The target is a DUF3781 domain-containing protein from Ruminococcus, or possibly one domain of it. Its site combines a helical stretch with neighboring strands and loops.

Target sequence: MKDNIELLKHIDELHTTDMGELRIARNTGCAPANAVEFCREIITDCDAVITRRGKNFYALCGGIEITVNASSFTIITAHKHRENIDN

Starting minibinder sequence: SLDGMTLEEAVDEGFSRIKNSVLSENDKHIYRQMIILAVKYGELEADIRELIEGIFAAIEKEAARKAAQ

In silico complex, binder last:
């Protein structure tokens, strides 16, 4: 799976916007100051499934999906991924 | 100003303002994706409106910065 290698090569470049910090914290329950590290831990988890679709990487682990811009490694958002009733 | 808009109208306004903004193409992508994913994951309407208003503020700040050059 080459998408995980490409994202992980740049793991230290991960960052987000001020707005992104607040939204990641709201959506996941972490502290805003920890938003980037929270996402980095999920992305580096050995069970994470990382794919690239278009301009973004998507990392799914433990019911959380993290979206990362592939050009700048900006974390766009993180959401809990268990809203589907009809799995 | 999103006053009086439905959520659908506010989202459409958000996409239009991003498209027509002075933001870089990469920043336009990031902000469009923030809106799209907020809707997809069923964020509260008030939170989505707050997001869109924050994006408008970021657009205005960038436009003012470029105008001062």

All structures and binding outcomes here come from computation, not measurement. The binder's second helix lies across the target's strands, around Ile76, while the following loop and third helix face target Met19, Arg23 and Arg26. Each variant mutates the best design so far, initially this starting binder.

Changing glutamate 43 to lysine lowers predicted binding. The original loop residue forms a salt bridge with target Arg23 and a hydrogen bond with His79. The variant cannot be placed reliably, plausibly because lysine brings a positive charge up to the arginine.

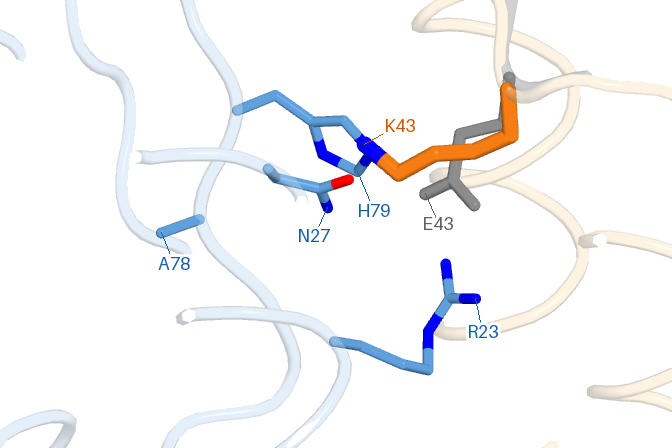
Glutamate 43 to lysine, overlaid on the earlier pose near target Arg23 and His79, with the old side chain gray, the new one orange and target residues blue. Here and below, any dashes link polar atoms that lie close in one sampled model; the discussion ignores those that don't recur across predictions.

Mutating methionine 34 to serine and tyrosine 41 to phenylalanine reduces predicted affinity. On the second helix, Met34 rests against target Met19 and Ile76, while Tyr41 hydrogen-bonds to target Glu65. Serine gives up reach and phenylalanine the hydroxyl, so either could explain why the model finds no convincing complex.

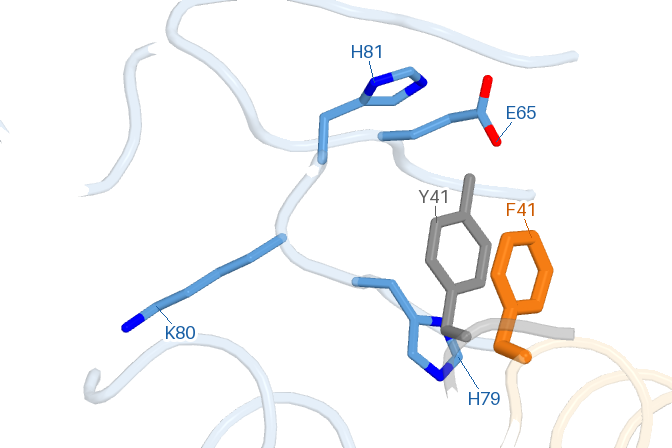
Tyrosine 41 to phenylalanine, with target Glu65, His79 and His81.

The binder bearing leucine 51 to tryptophan is predicted to stick less well than the starting design. Leu51, on the third helix, nestles against target Met19 and Arg23. An indole may be too bulky there, though the variant's placement is too uncertain to tell.

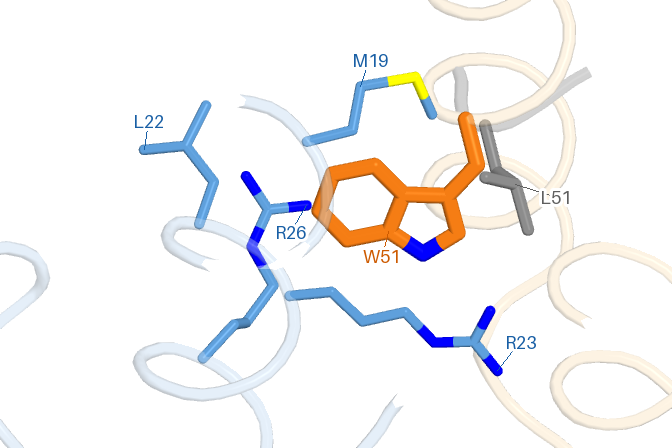
Leucine 51 to tryptophan, with target Met19, Arg23 and Arg26.

Methionine 34 to phenylalanine, aspartate 47 to glutamate and glutamate 50 to methionine are together expected to weaken binding. The original acids both pair with target Arg26; one is now longer and the other gone, while a rigid ring faces target Ile76. No dependable pose emerges to separate these effects.

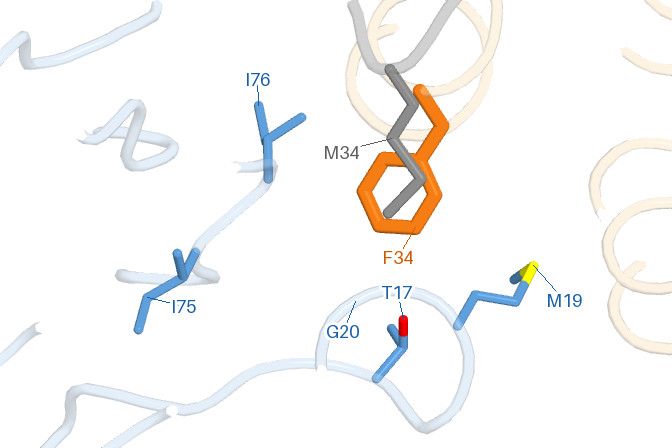
Methionine 34 to phenylalanine, with target Thr17, Met19 and Ile76.

With isoleucine 30 to alanine and leucine 51 to tyrosine, predicted binding goes down. Alanine probably cannot fill the space Ile30 occupies against target Asn69, Thr74 and Ile76, and tyrosine again puts an aromatic beside target Met19. The pose is uncertain, and either mutation could be responsible.

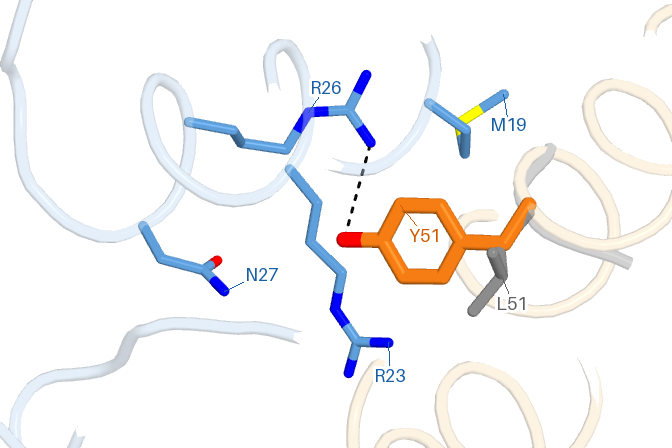
Leucine 51 to tyrosine, with target Met19 and Arg23.

Changing glutamine 33 to tyrosine lowers computed affinity. Gln33, midway along the second helix, hydrogen-bonds to target Asn56 and leans on Ile76. The variant has no trustworthy placement, perhaps because a ring fits poorly against these strands.

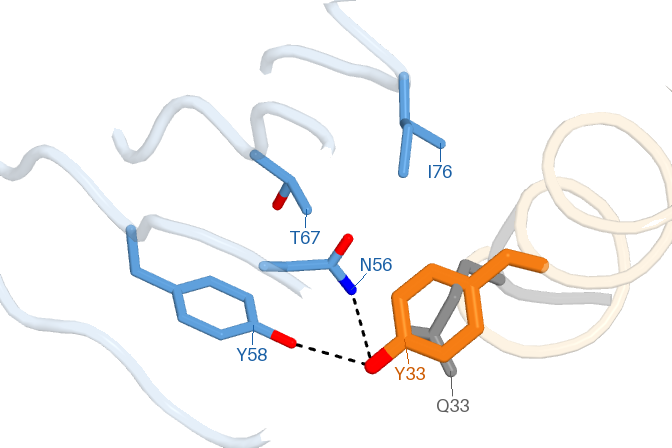
Glutamine 33 to tyrosine, with target Asn56, Tyr58 and Ile76.

The binder with glutamate 43 to aspartate is predicted to hold on about as well as the starting design, which remains the best so far. The shorter acid still reaches target Arg23 and His79, suggesting that charge matters more here than length.

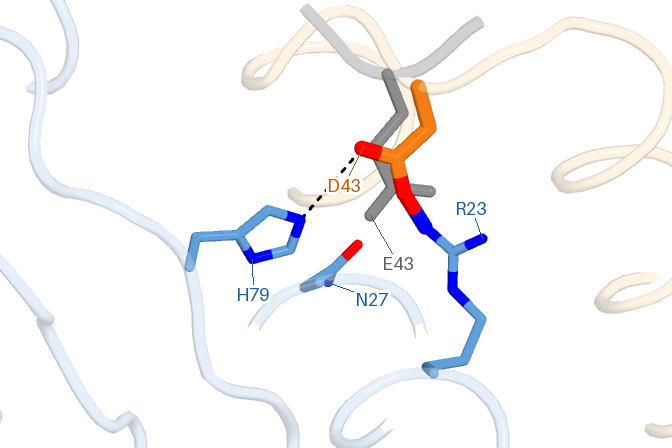
Glutamate 43 to aspartate, with target Arg23, Asn27 and His79.

Methionine 34 to glutamate is expected to improve binding greatly. The side chain leaves target Met19 but stays against Ile76, adding a salt bridge to Arg23 and a hydrogen bond to Thr17. Glutamate seems to suit a spot that is greasy on one side and positively charged on the other. This becomes the best design so far.

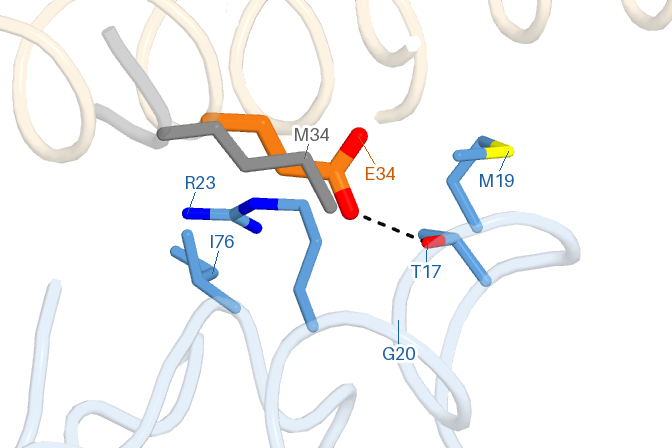
Methionine 34 to glutamate, with target Thr17, Arg23 and Ile76.

With glutamine 33 to glutamate and leucine 37 to methionine, predicted binding goes up, and both are carried forward. Position 33 keeps target Ile76 but loses its hydrogen bond to Asn56; position 37, one turn along, keeps target Thr77 but leaves Thr67. These contacts do not explain the gain.

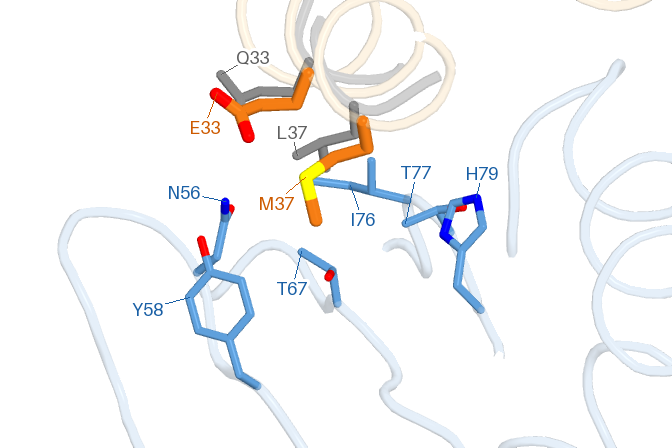
Glutamine 33 to glutamate and leucine 37 to methionine, with target Asn56, Thr67, Ile76 and Thr77.

Combining threonine 6 to serine, histidine 29 to aspartate and aspartate 47 to asparagine raises predicted affinity, and all three are kept. Position 6 has no lasting target contact. Asp29, on the second helix, trades histidine's hydrogen bond to target Asn56 for a salt bridge with Lys55, while Asn47 holds target Arg26 by a hydrogen bond instead of a salt bridge. Binder Glu33 and Met37 now reach target Tyr58, and binder Glu34 lets go of Thr17. The new charge pair may help, but it is not tested alone.

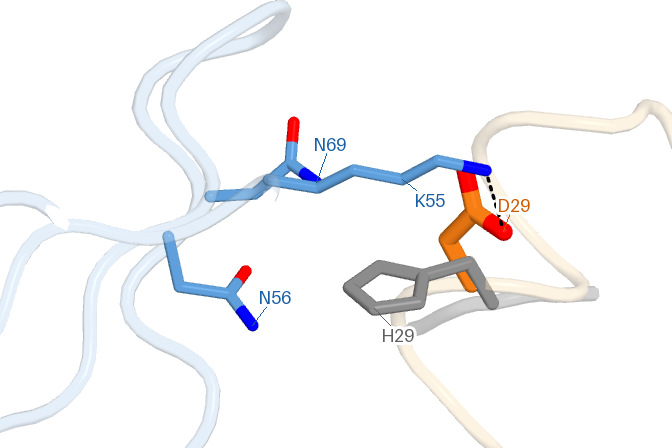
Histidine 29 to aspartate, with target Lys55, Asn56 and Asn69.

The binder bearing lysine 40 to arginine, glutamate 43 to tyrosine and glutamate 50 to aspartate is predicted to stick far worse than the best design so far. The original residues pair with target Asp86, Arg23 and Arg26, respectively, and Lys40 also sits near positive target Arg53. No reliable complex forms in the model. Removing the charge at 43 is a likely cause, though the other mutations may contribute.

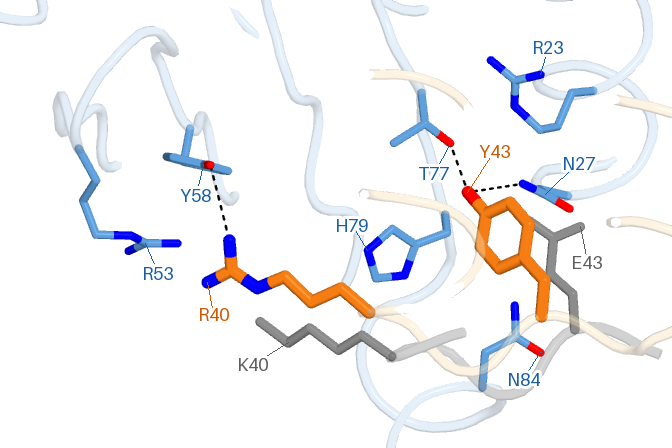
Glutamate 43 to tyrosine and lysine 40 to arginine, with target Arg23, Arg53 and His79.

Phenylalanine 15 to leucine, glutamate 33 to alanine and glutamate 34 to methionine are expected to weaken binding sharply. Position 15, on the first helix, stays off the interface. The other two still touch target Ile76, but 33 loses Tyr58 and Thr67, and 34 loses its salt bridge with Arg23. Hydrophobic contact with the isoleucine is apparently not enough.

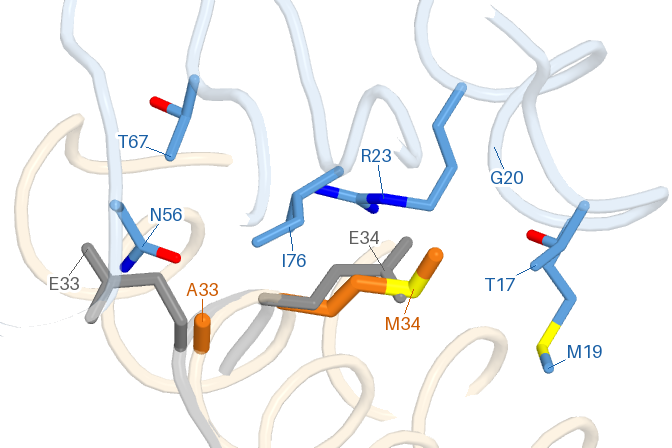
Glutamate 34 to methionine and glutamate 33 to alanine, with target Arg23, Thr67 and Ile76.

With asparagine 26 to histidine, glutamate 33 to arginine and tyrosine 41 to valine, predicted binding falls steeply. His26, early in the second helix, keeps the hydrogen bond to target Ser72 but not Asn69. Arg33 leaves target Tyr58 and puts a like charge beside Lys55, which loses its pairing with binder Asp29. Val41 retains only target His79, giving up Glu65, Lys80, His81 and Ile85. Any of these could be costly.

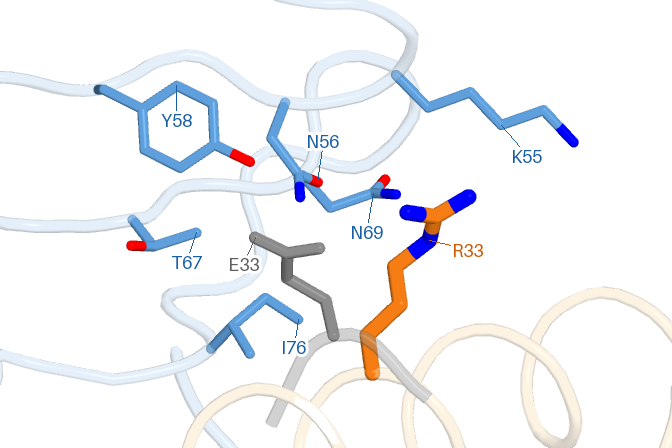
Glutamate 33 to arginine, with target Lys55, Tyr58 and Ile76.

Changing glutamate 33 to asparagine lowers predicted affinity. The shorter, neutral side chain still meets target Ile76 but misses Tyr58 and Thr67. Binder Glu34 also shifts from target Arg23 to Thr17, so the effect seems to spread along the helix.

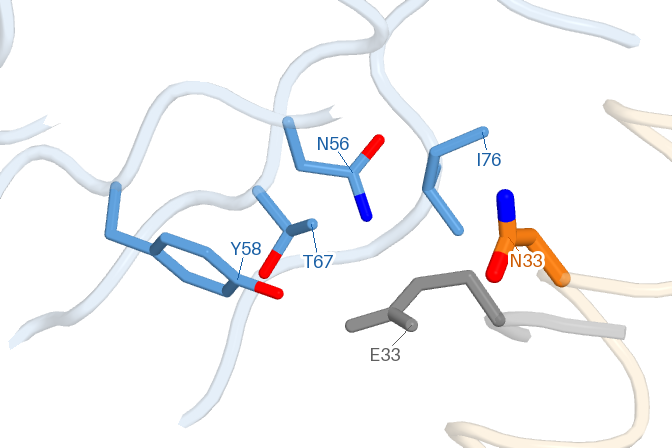
Glutamate 33 to asparagine, with target Tyr58, Thr67 and Ile76.

The binder with glutamate 43 to glutamine is predicted to hold on far less well than the best design so far. Glutamine keeps target His79 but loses the salt bridge to Arg23 and the hydrogen bond to Asn27, and binder Lys40 parts from target Asp86. Since the shape hardly changes, and aspartate was tolerated earlier, this points strongly to a need for negative charge.

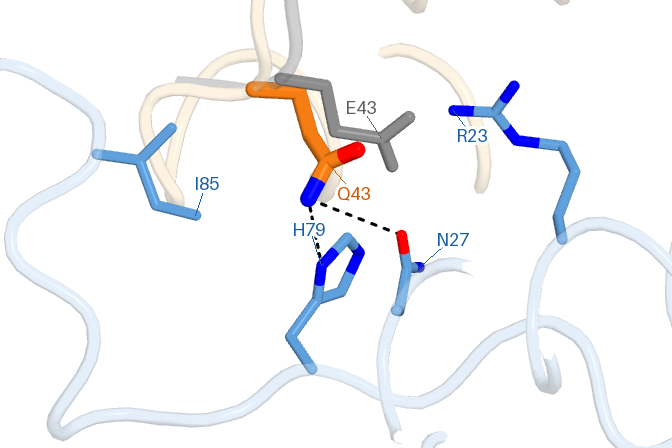
Glutamate 43 to glutamine, with target Arg23, Asn27 and His79.

Glutamate 34 to proline with alanine 38 to isoleucine is expected to weaken binding severely. Proline removes the acid facing target Arg23 and may kink the second helix. Isoleucine adds bulk where alanine only grazes target Arg23 and His79. The model cannot settle on a pose, leaving the cause open.

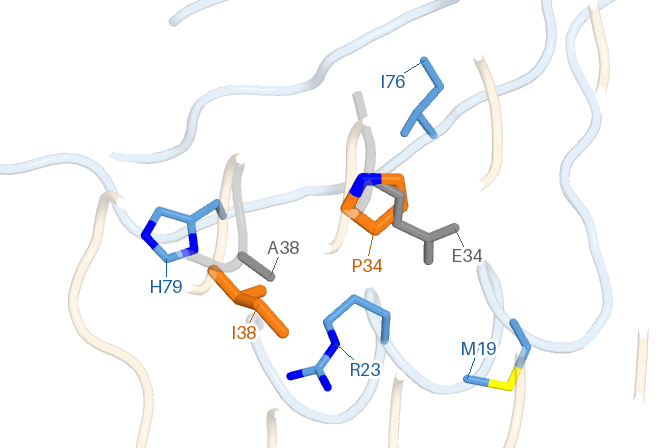
Glutamate 34 to proline and alanine 38 to isoleucine, with target Arg23, Ile76 and His79.

With aspartate 29 to serine, glutamate 34 to aspartate and leucine 51 to isoleucine, predicted binding drops a long way. Ser29 loses the salt bridge to target Lys55, and Ile51 keeps target Arg23 but not Met19. Asp34 still pairs with target Arg23 and touches Ile76, so preserving that bridge does not by itself protect the interface.

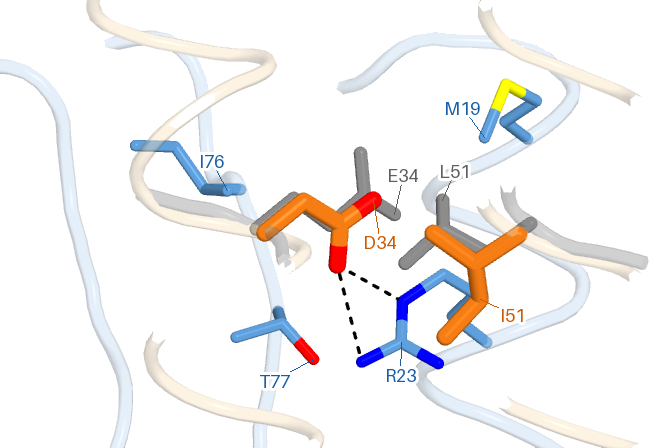
Glutamate 34 to aspartate and leucine 51 to isoleucine, with target Met19, Arg23 and Ile76.

Combining glutamate 34 to methionine, methionine 37 to glycine and asparagine 47 to aspartate greatly lowers computed affinity. Asp47 regains its salt bridge to target Arg26, but Met34 cannot form one with Arg23. Gly37 gives up target Tyr58 and Thr77 and may loosen the helix. The losses appear to outweigh the restored pair.

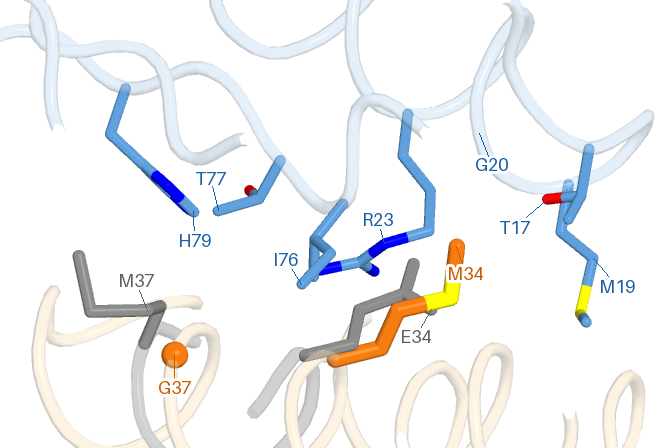
Glutamate 34 to methionine and methionine 37 to glycine, with target Arg23, Ile76 and Thr77.

The binder bearing asparagine 26 to histidine and methionine 37 to glutamine is predicted to stick worse than the best design so far. Histidine again keeps target Ser72 and loses Asn69. Gln37 lies against target Ile76 and Thr77 but leaves Tyr58, as does binder Glu33. Either mutation could account for the decline.

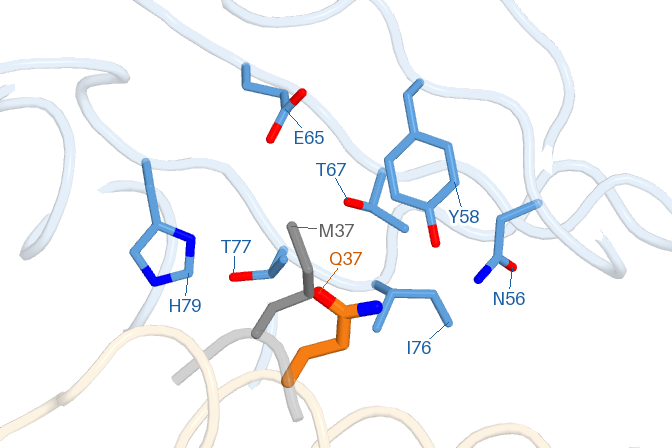
Methionine 37 to glutamine, with target Tyr58, Ile76 and Thr77.

The best design overall carries threonine 6 to serine, histidine 29 to aspartate, glutamine 33 to glutamate, methionine 34 to glutamate, leucine 37 to methionine and aspartate 47 to asparagine. It is predicted to bind far better than the start, with a confidently modelled interface.

Final sequence: SLDGMSLEEAVDEGFSRIKNSVLSENDKDIYREEIIMAVKYGELEANIRELIEGIFAAIEKEAARKAAQ

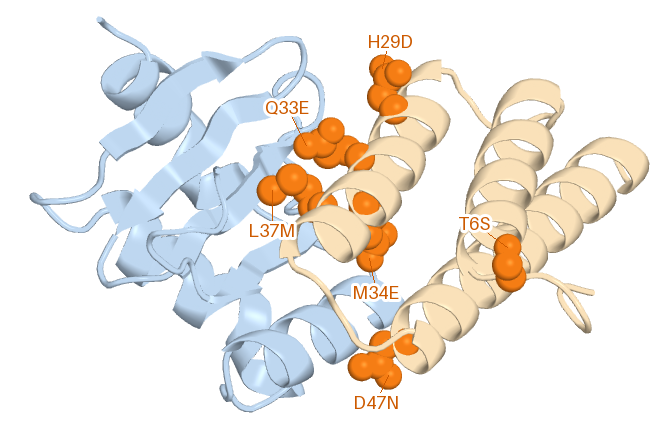
The final complex, with the target pale blue, the binder pale orange and side chains that differ from the start as orange spheres.

Above all, the predictions favor acids facing target Arg23: glutamate at binder position 34, which also rests on target Ile76, and glutamate or aspartate at 43. They prefer glutamate at 33, reaching target Tyr58, and leucine at 51, against target Met19. On less direct evidence from combined mutations, they favor Asp29 opposite target Lys55, Asn47 and Glu50 opposite target Arg26, hydrophobic Ile30 and Met37 on the strands, and Asn26 and Tyr41 hydrogen-bonding at either end of the second helix. They argue against a neutral or positive residue at 43, a return to methionine at 34, and large aromatics at 33 or 51. Arginine at 33, and proline or glycine within the second helix, also look best avoided, though each appears only alongside other mutations.